Redesigning a minibinder against a DUF6299 domain-containing protein

The starting design is a 65-residue minibinder whose two helices lie against a DUF6299 domain-containing protein from Streptomycetaceae. All structures here are computer models, and all binding effects are predictions drawn from them, not measurements.

Target sequence: MRNPARLMCTALAGLALATLPVPAGGAEPGDTGRITVDPVGHVTPAGDVRLSGTYRCYGDGSEDPVFVSSTLKQHGANQSVGGTNARCDGRVHRWVNEEHQQWTAFTPGPSRVEAHILRLSERSGLPLPAFLASRERTVVLR

Starting design: MKKKISKKEKKKFEKLLIKAIALYRKIKYLIKKNKDDKEIREELEKLLNVYKNIIKFLYKQLKNN

The two are predicted to dock like this:
């Protein structure tokens, strides 16, 4: 980059988007949602990963899409695992996220999973995530 | 999978996917250009992961319809 002042302004604008509340795992943002992660997940030698849990969220009158995202972390590796479309009707539902990876660093044993309920808003012209619930926990892969 | 997405929903997801990919690419570029500022780099890496998850969700919705 030839102009560090311009890069810094662009980076700060991007950072401002990143500073929208991303709660650390275990935060409860009032009545916007709740998410759990099952303590057991599944991994195969072929690279199939399955994570699951429960969620509850409420609609806000918009047609913004809402989904459950999850990230599996083990041995310094980090993998996005699928996504489940969320029904935000105030009732408890299950989520199941599955992913196949040709190469996997994941093995049976302890891991960390970070899960979120995300609503995508485009009111600003950009797809901005709103975090309705977040949870991070240890998950034993089998 | 319980239902196909509507034509209106498909169009919305396609638009969101294009924009999310563009933001993902921009964030990757900013991470590289800010390698000397650890705090900025770490926040951008968190944001990059969020958009990676968004892209994966949107792509899956479109692929299944």
């Amino acid at each position: 980059m030839r102009n560090p002042a311009r890069l810094m302004c662009t980076a700060l604008a991007g950072l401002a988007l990143a500073t929208l509340p991303v709660p650390a795992g275990g935060a409860e943002p009032g009545d916007t949602g709740r998410i759990t992660v099952d303590p057991v997940g599944h991994v195969t030698p072929a690279g199939d990963v399955r994570l699951s849990g429960t969620y509850r969220c409420y609609g806000d009158g918009s047609e913004d899409p809402v989904f459950v995202s999850s990230t599996l972390k083990q041995h310094g590796a980090n993998q996005s695992v699928g996504g489940t479309n969320a029904r935000c009707d105030g009732r408890v539902h299950r989520w199941v996220n599955e992913e196949h990876q040709q190469w996997t660093a994941f093995t049976p044993g302890p891991s960390r999973v970070e899960a979120h309920i995300l609503r995508l808003s485009e009111r600003s012209g950009l797809p901005l995530p709103a975090f309705l619930a977040s949870r991070e926990r240890t998950v034993v892969l089998r | 999978m319980k239902k196909k997405i509507s034509k209106k929903e498909k169009k919305k997801f396609e638009k969101l996917l294009i924009k999310a990919i563009a933001l993902y690419r921009k964030i990757k570029y900013l991470i590289k250009k800010n390698k000397d500022d650890k705090e900025i780099r770490e926040e951008l890496e968190k944001l990059l992961n969020v958009y990676k998850n968004i892209i994966k969700f949107l792509y899956k919705q479109l692929k299944n319809n």

The binder's first helix runs past target Pro65, Glu122 and Pro127. Its second helix lays Val50, Ile54, Phe57 and Leu58 on a nonpolar patch formed by target Phe67, Leu120, Pro129 and Phe131. Alongside, binder Asn49, Asn53 and Lys56 make polar contacts with target Thr71, Ser80 and Glu99. Each mutant is made from, and compared with, the best design so far, called the current lead. Replacements always name binder positions.

1. Q: Binder Tyr51, in the second helix, rests on target Pro127 and hydrogen-bonds to its backbone. What does Y51L do? A: It is predicted to impair binding. Leucine finds no steady partner and the binder shifts, probably because the shorter side chain has neither the ring's reach nor its hydroxyl.

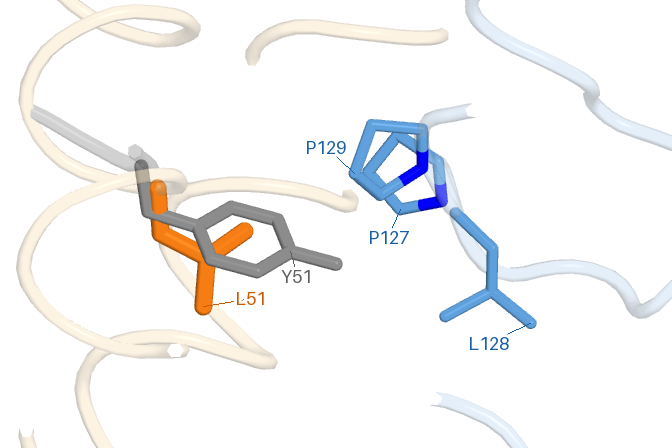
Y51L near target Pro127, Leu128 and Pro129, with the old side chain gray, the new one orange and target residues blue. Each close-up shows one of several predicted models, with close polar atoms joined by dashes; the text follows the consensus of the predictions, so the two can differ.

2. Q: Binder Asn34 has no steady contact, and Lys52 only grazes target Ser80. How does N34D+K52Q fare? A: Computed binding goes down sharply, and the mutant cannot be placed reliably on the target. Both replacements make the binder more negative, but the sparse original contacts do not explain the result.

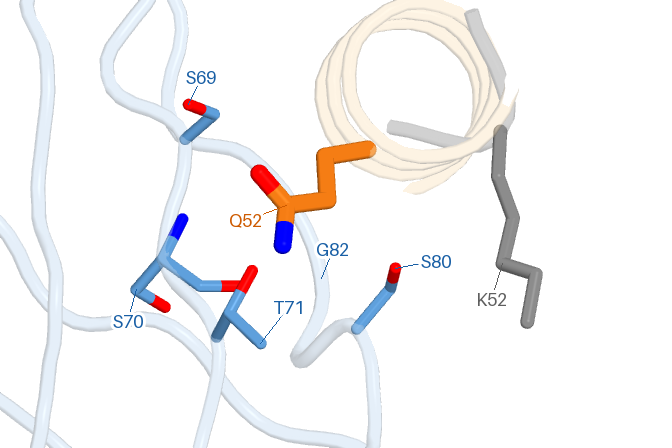
K52Q laid onto the earlier design's pose, near target Ser69, Thr71 and Ser80.

3. Q: Binder Lys8 brushes target Glu63, Tyr29 has no steady partner, and Ile54 sits against target Phe67, Leu120 and Pro129. What follows from K8R+Y29N+I54V? A: The modelled interaction gets weaker. Arg8 forms a salt bridge with target Glu63 and Asn29 stays free, while Val54 retains only target Leu120. Underfilling the nonpolar patch is a plausible cause, though it is not tested alone.

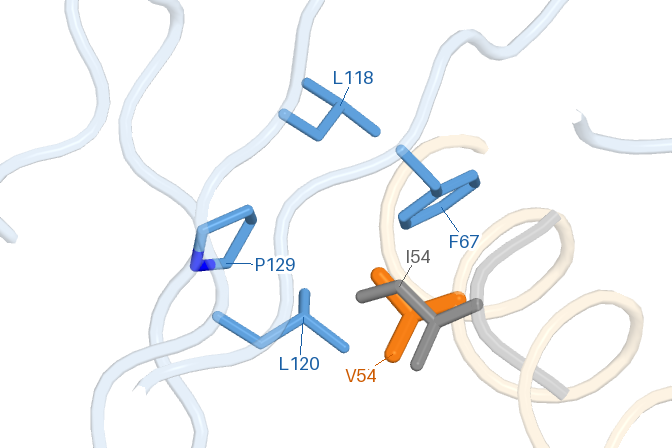
I54V beside target Phe67, Leu120 and Pro129.

4. Q: Binder Leu16, in the first helix, lies against target Glu122. What is the effect of L16Y? A: It is predicted to improve binding, and the mutant becomes the current lead. Tyr16 keeps that contact and adds target Leu120 and Pro127. The broad ring seems to cover nonpolar surface beyond leucine's reach.

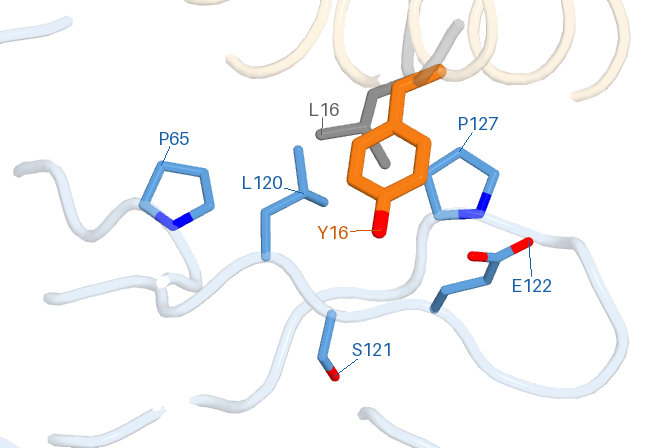
L16Y among target Leu120, Glu122 and Pro127.

5. Q: Binder Lys19 lies along target Gly125 and Pro127, while Glu45 makes no lasting contact. What happens with K19E+E45P? A: The pair is predicted to diminish binding severely, and no dependable pose emerges. Glu19 would bring negative charge near target Glu122, and proline tends to disrupt a helix, so either could be responsible.

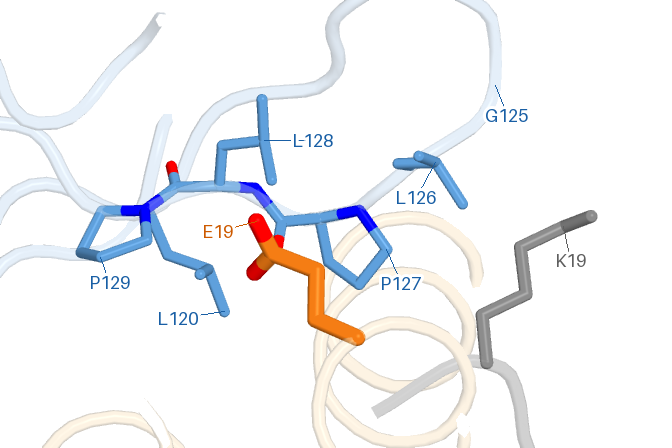
K19E laid onto the earlier design's pose, near target Gly125, Leu126 and Pro127.

6. Q: Binder Ala20 makes only glancing contact with target Pro127. How does A20R compare? A: The modelled interaction gets much weaker. Arg20 does touch target Pro127, hydrogen-bond to the Ser121 backbone and pair with Glu122. However, binder Lys15 and Tyr16 both lose that glutamate, suggesting that the long side chain displaces useful neighbours.

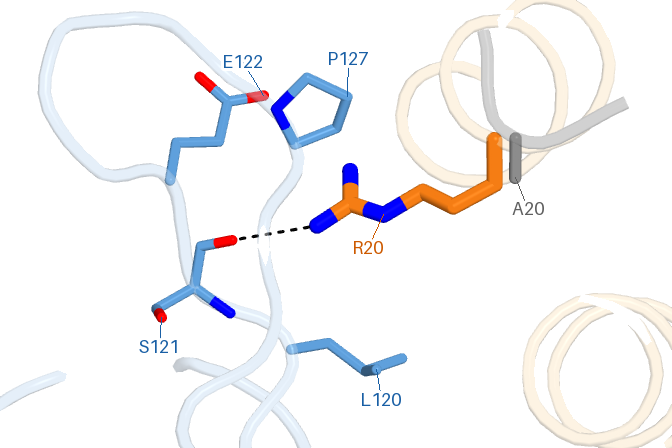
A20R beside target Ser121, Glu122 and Pro127.

7. Q: Binder Met1 has no steady partner, and Phe13 rests on target Pro65. What does M1D+F13Y bring? A: Computed binding goes up, and both replacements enter the current lead. Asp1 stays free, Tyr13 still rests on target Pro65, and binder Lys46 gains a salt bridge with target Glu114. Aspartate can stabilize the start of a helix, but the contacts do not show which replacement matters.

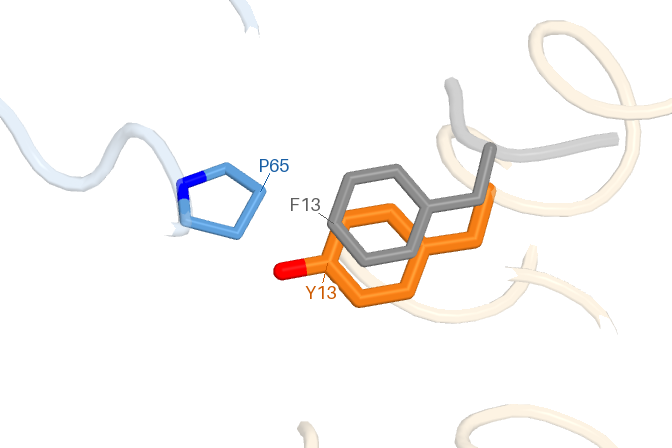
F13Y against target Pro65.

8. Q: Binder Leu23 now just skims target Leu126 and Pro127, and Glu43 skims target Pro23. What comes of L23K+E43D? A: Computed binding is essentially unchanged, so the current lead stays. The pose shifts, with Lys23 grazing target Leu126 and Leu128 and Asp43 out of contact. Such marginal contacts probably leave little to lose.

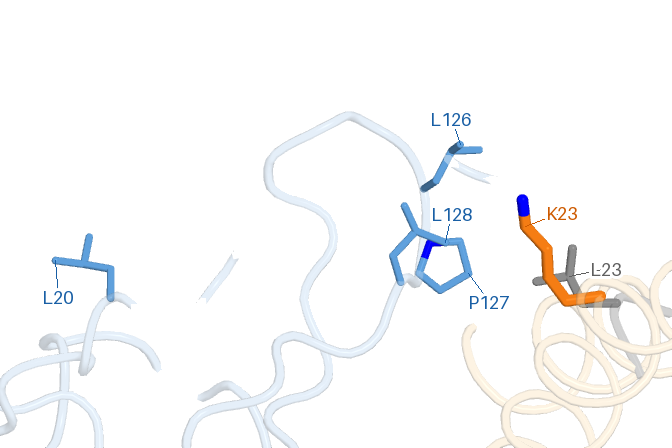
L23K near target Leu126, Pro127 and Leu128.

9. Q: Binder Lys26, in the first helix, has no regular contact with the target. Does K26Y make a difference? A: The modelled interaction holds about level, and the replacement is not kept. Tyr26 only brushes target Leu12, presumably burying too little surface to matter.

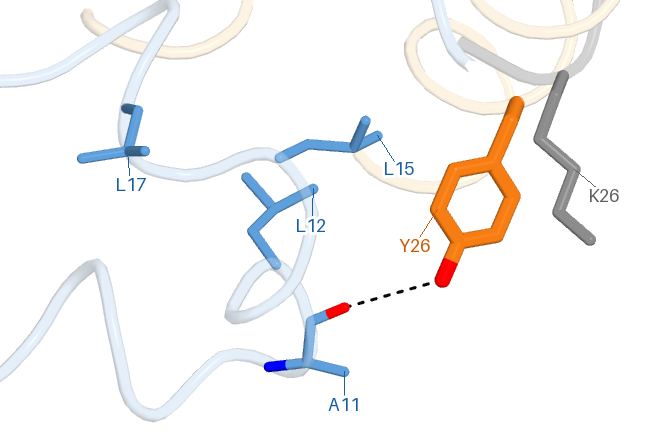
K26Y near target Ala11, Leu12 and Leu15.

10. Q: Binder Lys38 is free, while Glu43 and Glu45 lightly touch target Pro23 and Asn78, respectively. How does K38R+E43Y+E45A perform? A: It is predicted to diminish binding. Tyr43 settles against target Met8, Val22 and Pro23, while Arg38 and Ala45 have no steady partners. Binder Lys56 loses a hydrogen bond to target Ser80 and Lys46 its packing on target Glu114, which may outweigh the gain.

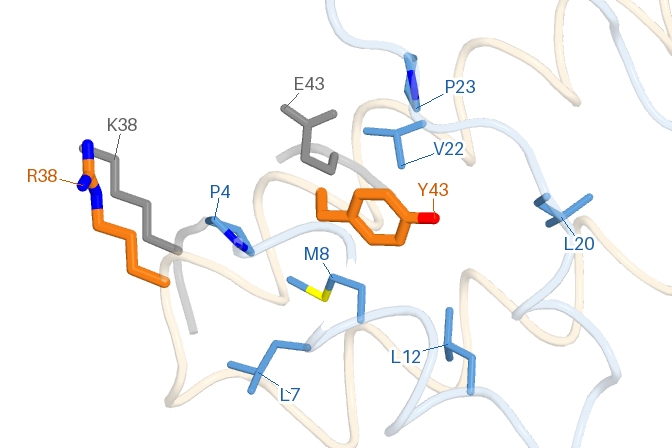
E43Y and K38R, with target Met8, Val22 and Pro23.

11. Q: Binder Ile54 occupies the nonpolar patch, and Lys56 hydrogen-bonds to target Ser80 and pairs with Glu99. What does I54W+K56L do? A: Computed binding goes down steeply. Trp54 keeps the patch contacts and adds target Leu118, but the pose shifts, and Leu56 merely leans on target Ser80. The ring may be too bulky, the lost polar bonds may be costly, or both.

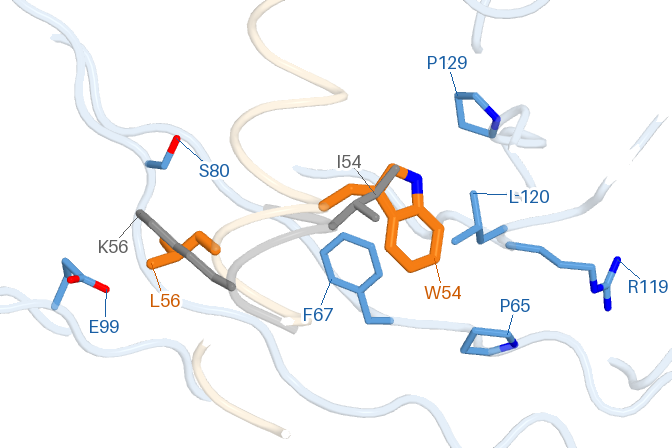
I54W and K56L, with target Phe67, Ser80, Glu99, Leu120 and Pro129.

12. Q: Neither Lys38 nor Glu39, early in the binder's second helix, touches the target steadily. What about K38F+E39S? A: No appreciable change in binding is predicted, and the current lead stands. The new side chains also stay clear. Binder Lys46 loses target Glu114, which suggests that this salt bridge contributes little.

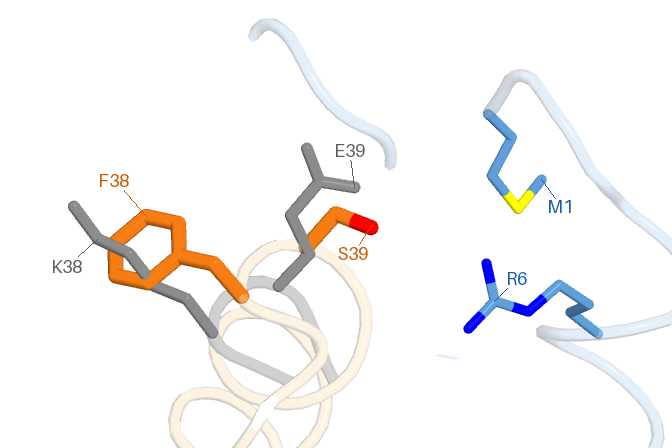
E39S and K38F, with target Met1 and Arg6.

13. Q: Binder Lys15 and Lys26 lack steady partners, and Ile40 grazes target Leu7. What results from K15R+K26Y+I40L? A: The combination is predicted to boost binding and becomes the current lead. Arg15 pairs with target Glu122, Tyr26 rests on target Met8, and Leu40 meets target Ala5 and Arg6. In the shifted pose, binder Ile27, Leu30 and Asp37 also engage the target's N-terminal helix. This broader interface probably helps. K26Y was neutral alone, so the gain seems to need at least one of its companions.

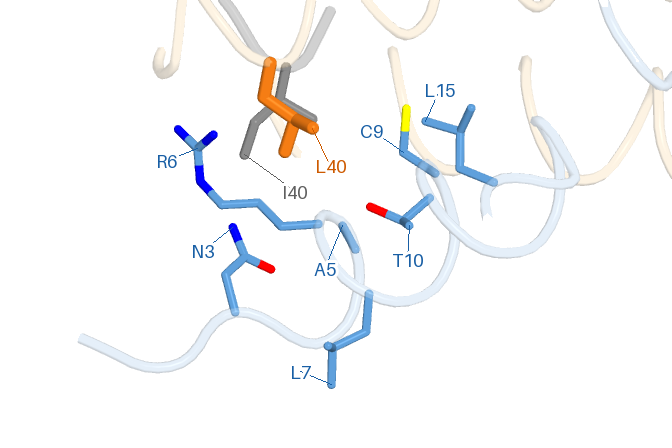
I40L beside target Ala5, Arg6 and Leu7.

14. Q: Binder Asn53 touches target Ser80 and hydrogen-bonds to Ser69 and the Ser70 backbone. How does N53S fare? A: The modelled interaction gets weaker. Ser53 only skims target Phe67, Ser69, Ser80 and Leu118. Although polar, serine is probably too short to make the bonds that the amide makes with this strand.

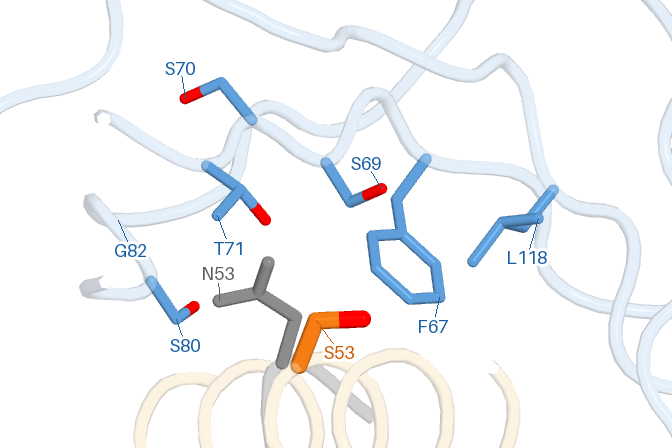
N53S near target Phe67, Ser69, Ser70 and Ser80.

15. Q: Binder Lys52 now lies against target Ser80. What is the effect of K52G? A: It is predicted to impair binding. Gly52 scarcely meets that serine, and binder Ile27 and Leu47 lose contacts on the target's N-terminal helix. Glycine's flexibility may loosen the binder's second helix.

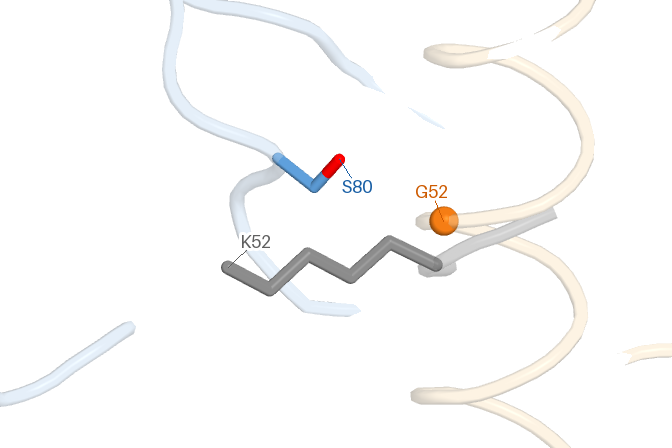
K52G beside target Ser80.

16. Q: Binder Lys46 brushes target Glu114, Lys52 touches target Ser80, and Phe57 covers target Pro65, Phe67 and Asn85. What happens with K46S+K52A+F57A? A: Computed binding stays about where it was, and the mutant is set aside. Ser46 and Ala52 graze the same partners, while Ala57 meets target Phe67 and Gly83. New contacts from binder Lys12 and Tyr16 may offset the losses. Alanine favors helices, which could explain why it is tolerated at 52 where glycine is not.

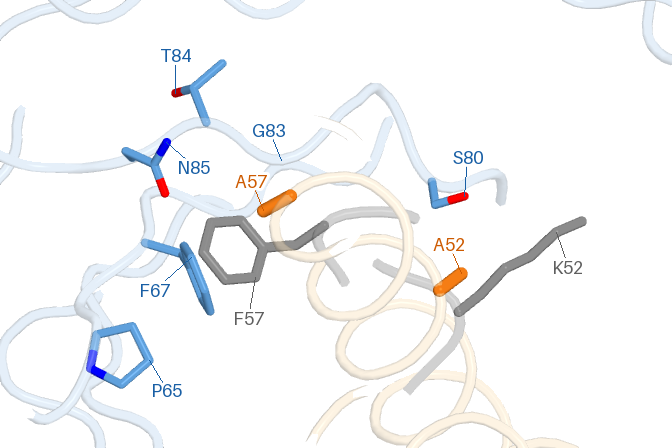
F57A and K52A, with target Pro65, Phe67, Ser80 and Gly83.

17. Q: Binder Leu44 touches target Cys9, Asn53 bonds to target Ser69 and Ser70, and Lys56 holds target Ser80 and Glu99. How does L44R+N53Y+K56T compare? A: The modelled interaction becomes far weaker. Tyr53 hydrogen-bonds to the backbone of target Ser70, Val81 and Gly82, but Arg44 and Thr56 have no steady partners. The pose shifts, and binder Tyr26, Ile27 and Leu30 lose their hold on the N-terminal helix. Together these losses probably exceed anything the tyrosine adds.

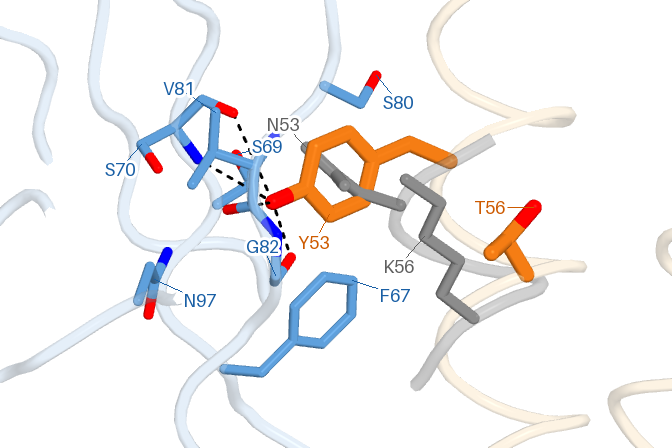
N53Y and K56T, with target Ser69, Ser70, Ser80, Val81 and Gly82.

18. Q: Binder Tyr51 now touches target Leu12 and Pro129 and hydrogen-bonds to the Leu12 backbone. What does Y51L do in this setting? A: It is predicted to diminish binding greatly. Leu51 again has no steady contact, and binder Leu23, Ile27 and Leu47 lose packing too. The tyrosine now appears to link the target's N-terminal helix with the nonpolar patch, which may explain the larger cost.

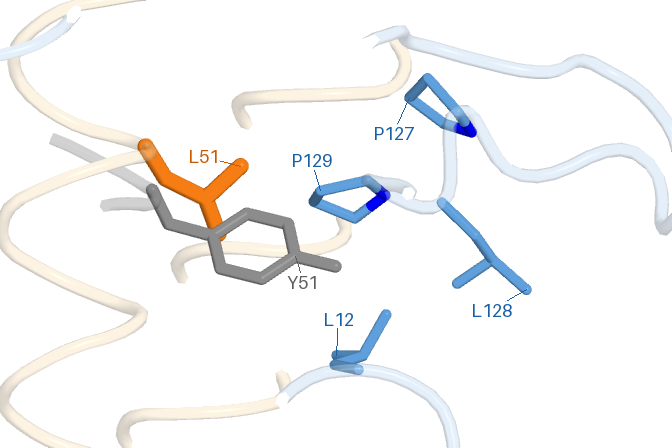
Y51L near target Leu12, Pro127 and Pro129.

19. Q: Binder Leu40 meets target Ala5 and Arg6, Asn49 meets target Thr71, and Phe57 meets target Pro65, Phe67 and Asn85. What follows from L40M+N49R+F57M? A: Computed binding goes down by a wide margin. Met40 touches target Arg6 and Cys9, Arg49 moves to target Asn78, and Met57 spans target Phe67 and Gly83 through Asn85. Binder Leu47 and Tyr51 lose contacts on the N-terminal helix, a possible cause that cannot be traced to any one replacement.

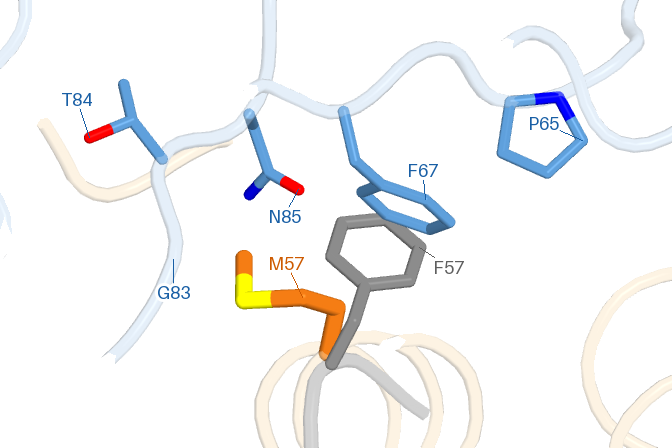
F57M beside target Phe67, Gly83, Thr84 and Asn85.

The best design overall is mutant 13, which carries M1D+F13Y+K15R+L16Y+K26Y+I40L. It has a confidently modelled interface and is predicted to bind far better than the start.

Final design: DKKKISKKEKKKYERYLIKAIALYRYIKYLIKKNKDDKELREELEKLLNVYKNIIKFLYKQLKNN

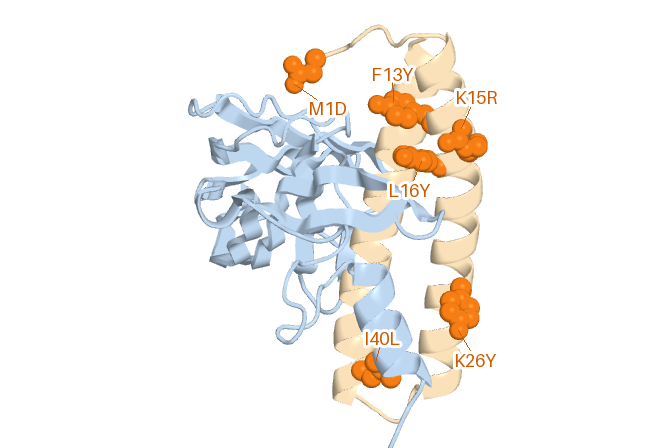
The whole final complex, with the target pale blue, the binder pale orange and side chains that differ from the start as orange spheres.

What does this target want from a binder? The predictions favor tyrosine at binder position 16, covering target Leu120 and Pro127, and at 51, offering both a ring and a backbone hydrogen bond. They also favor asparagine at 53 for the polar strand around target Ser69. Single replacements support all three.

Combined replacements suggest a medium-sized nonpolar residue such as isoleucine at binder position 54, lysine at 56 for target Ser80 and Glu99, and positive side chains at 15 and 19 near target Glu122. The favored model also covers the target's N-terminal helix with binder Tyr26, Ile27, Leu30, Leu40, Leu44 and Leu47. Binder positions 38, 39 and 46 look tolerant, and the ring at 57 may be dispensable.

The predictions argue against arginine at binder position 20, glycine at 52, and shortening the side chain at 51 or 53. With less certainty, they disfavor proline within the second helix and negative charge at 19. New contacts appear worthwhile only when the established ones largely survive.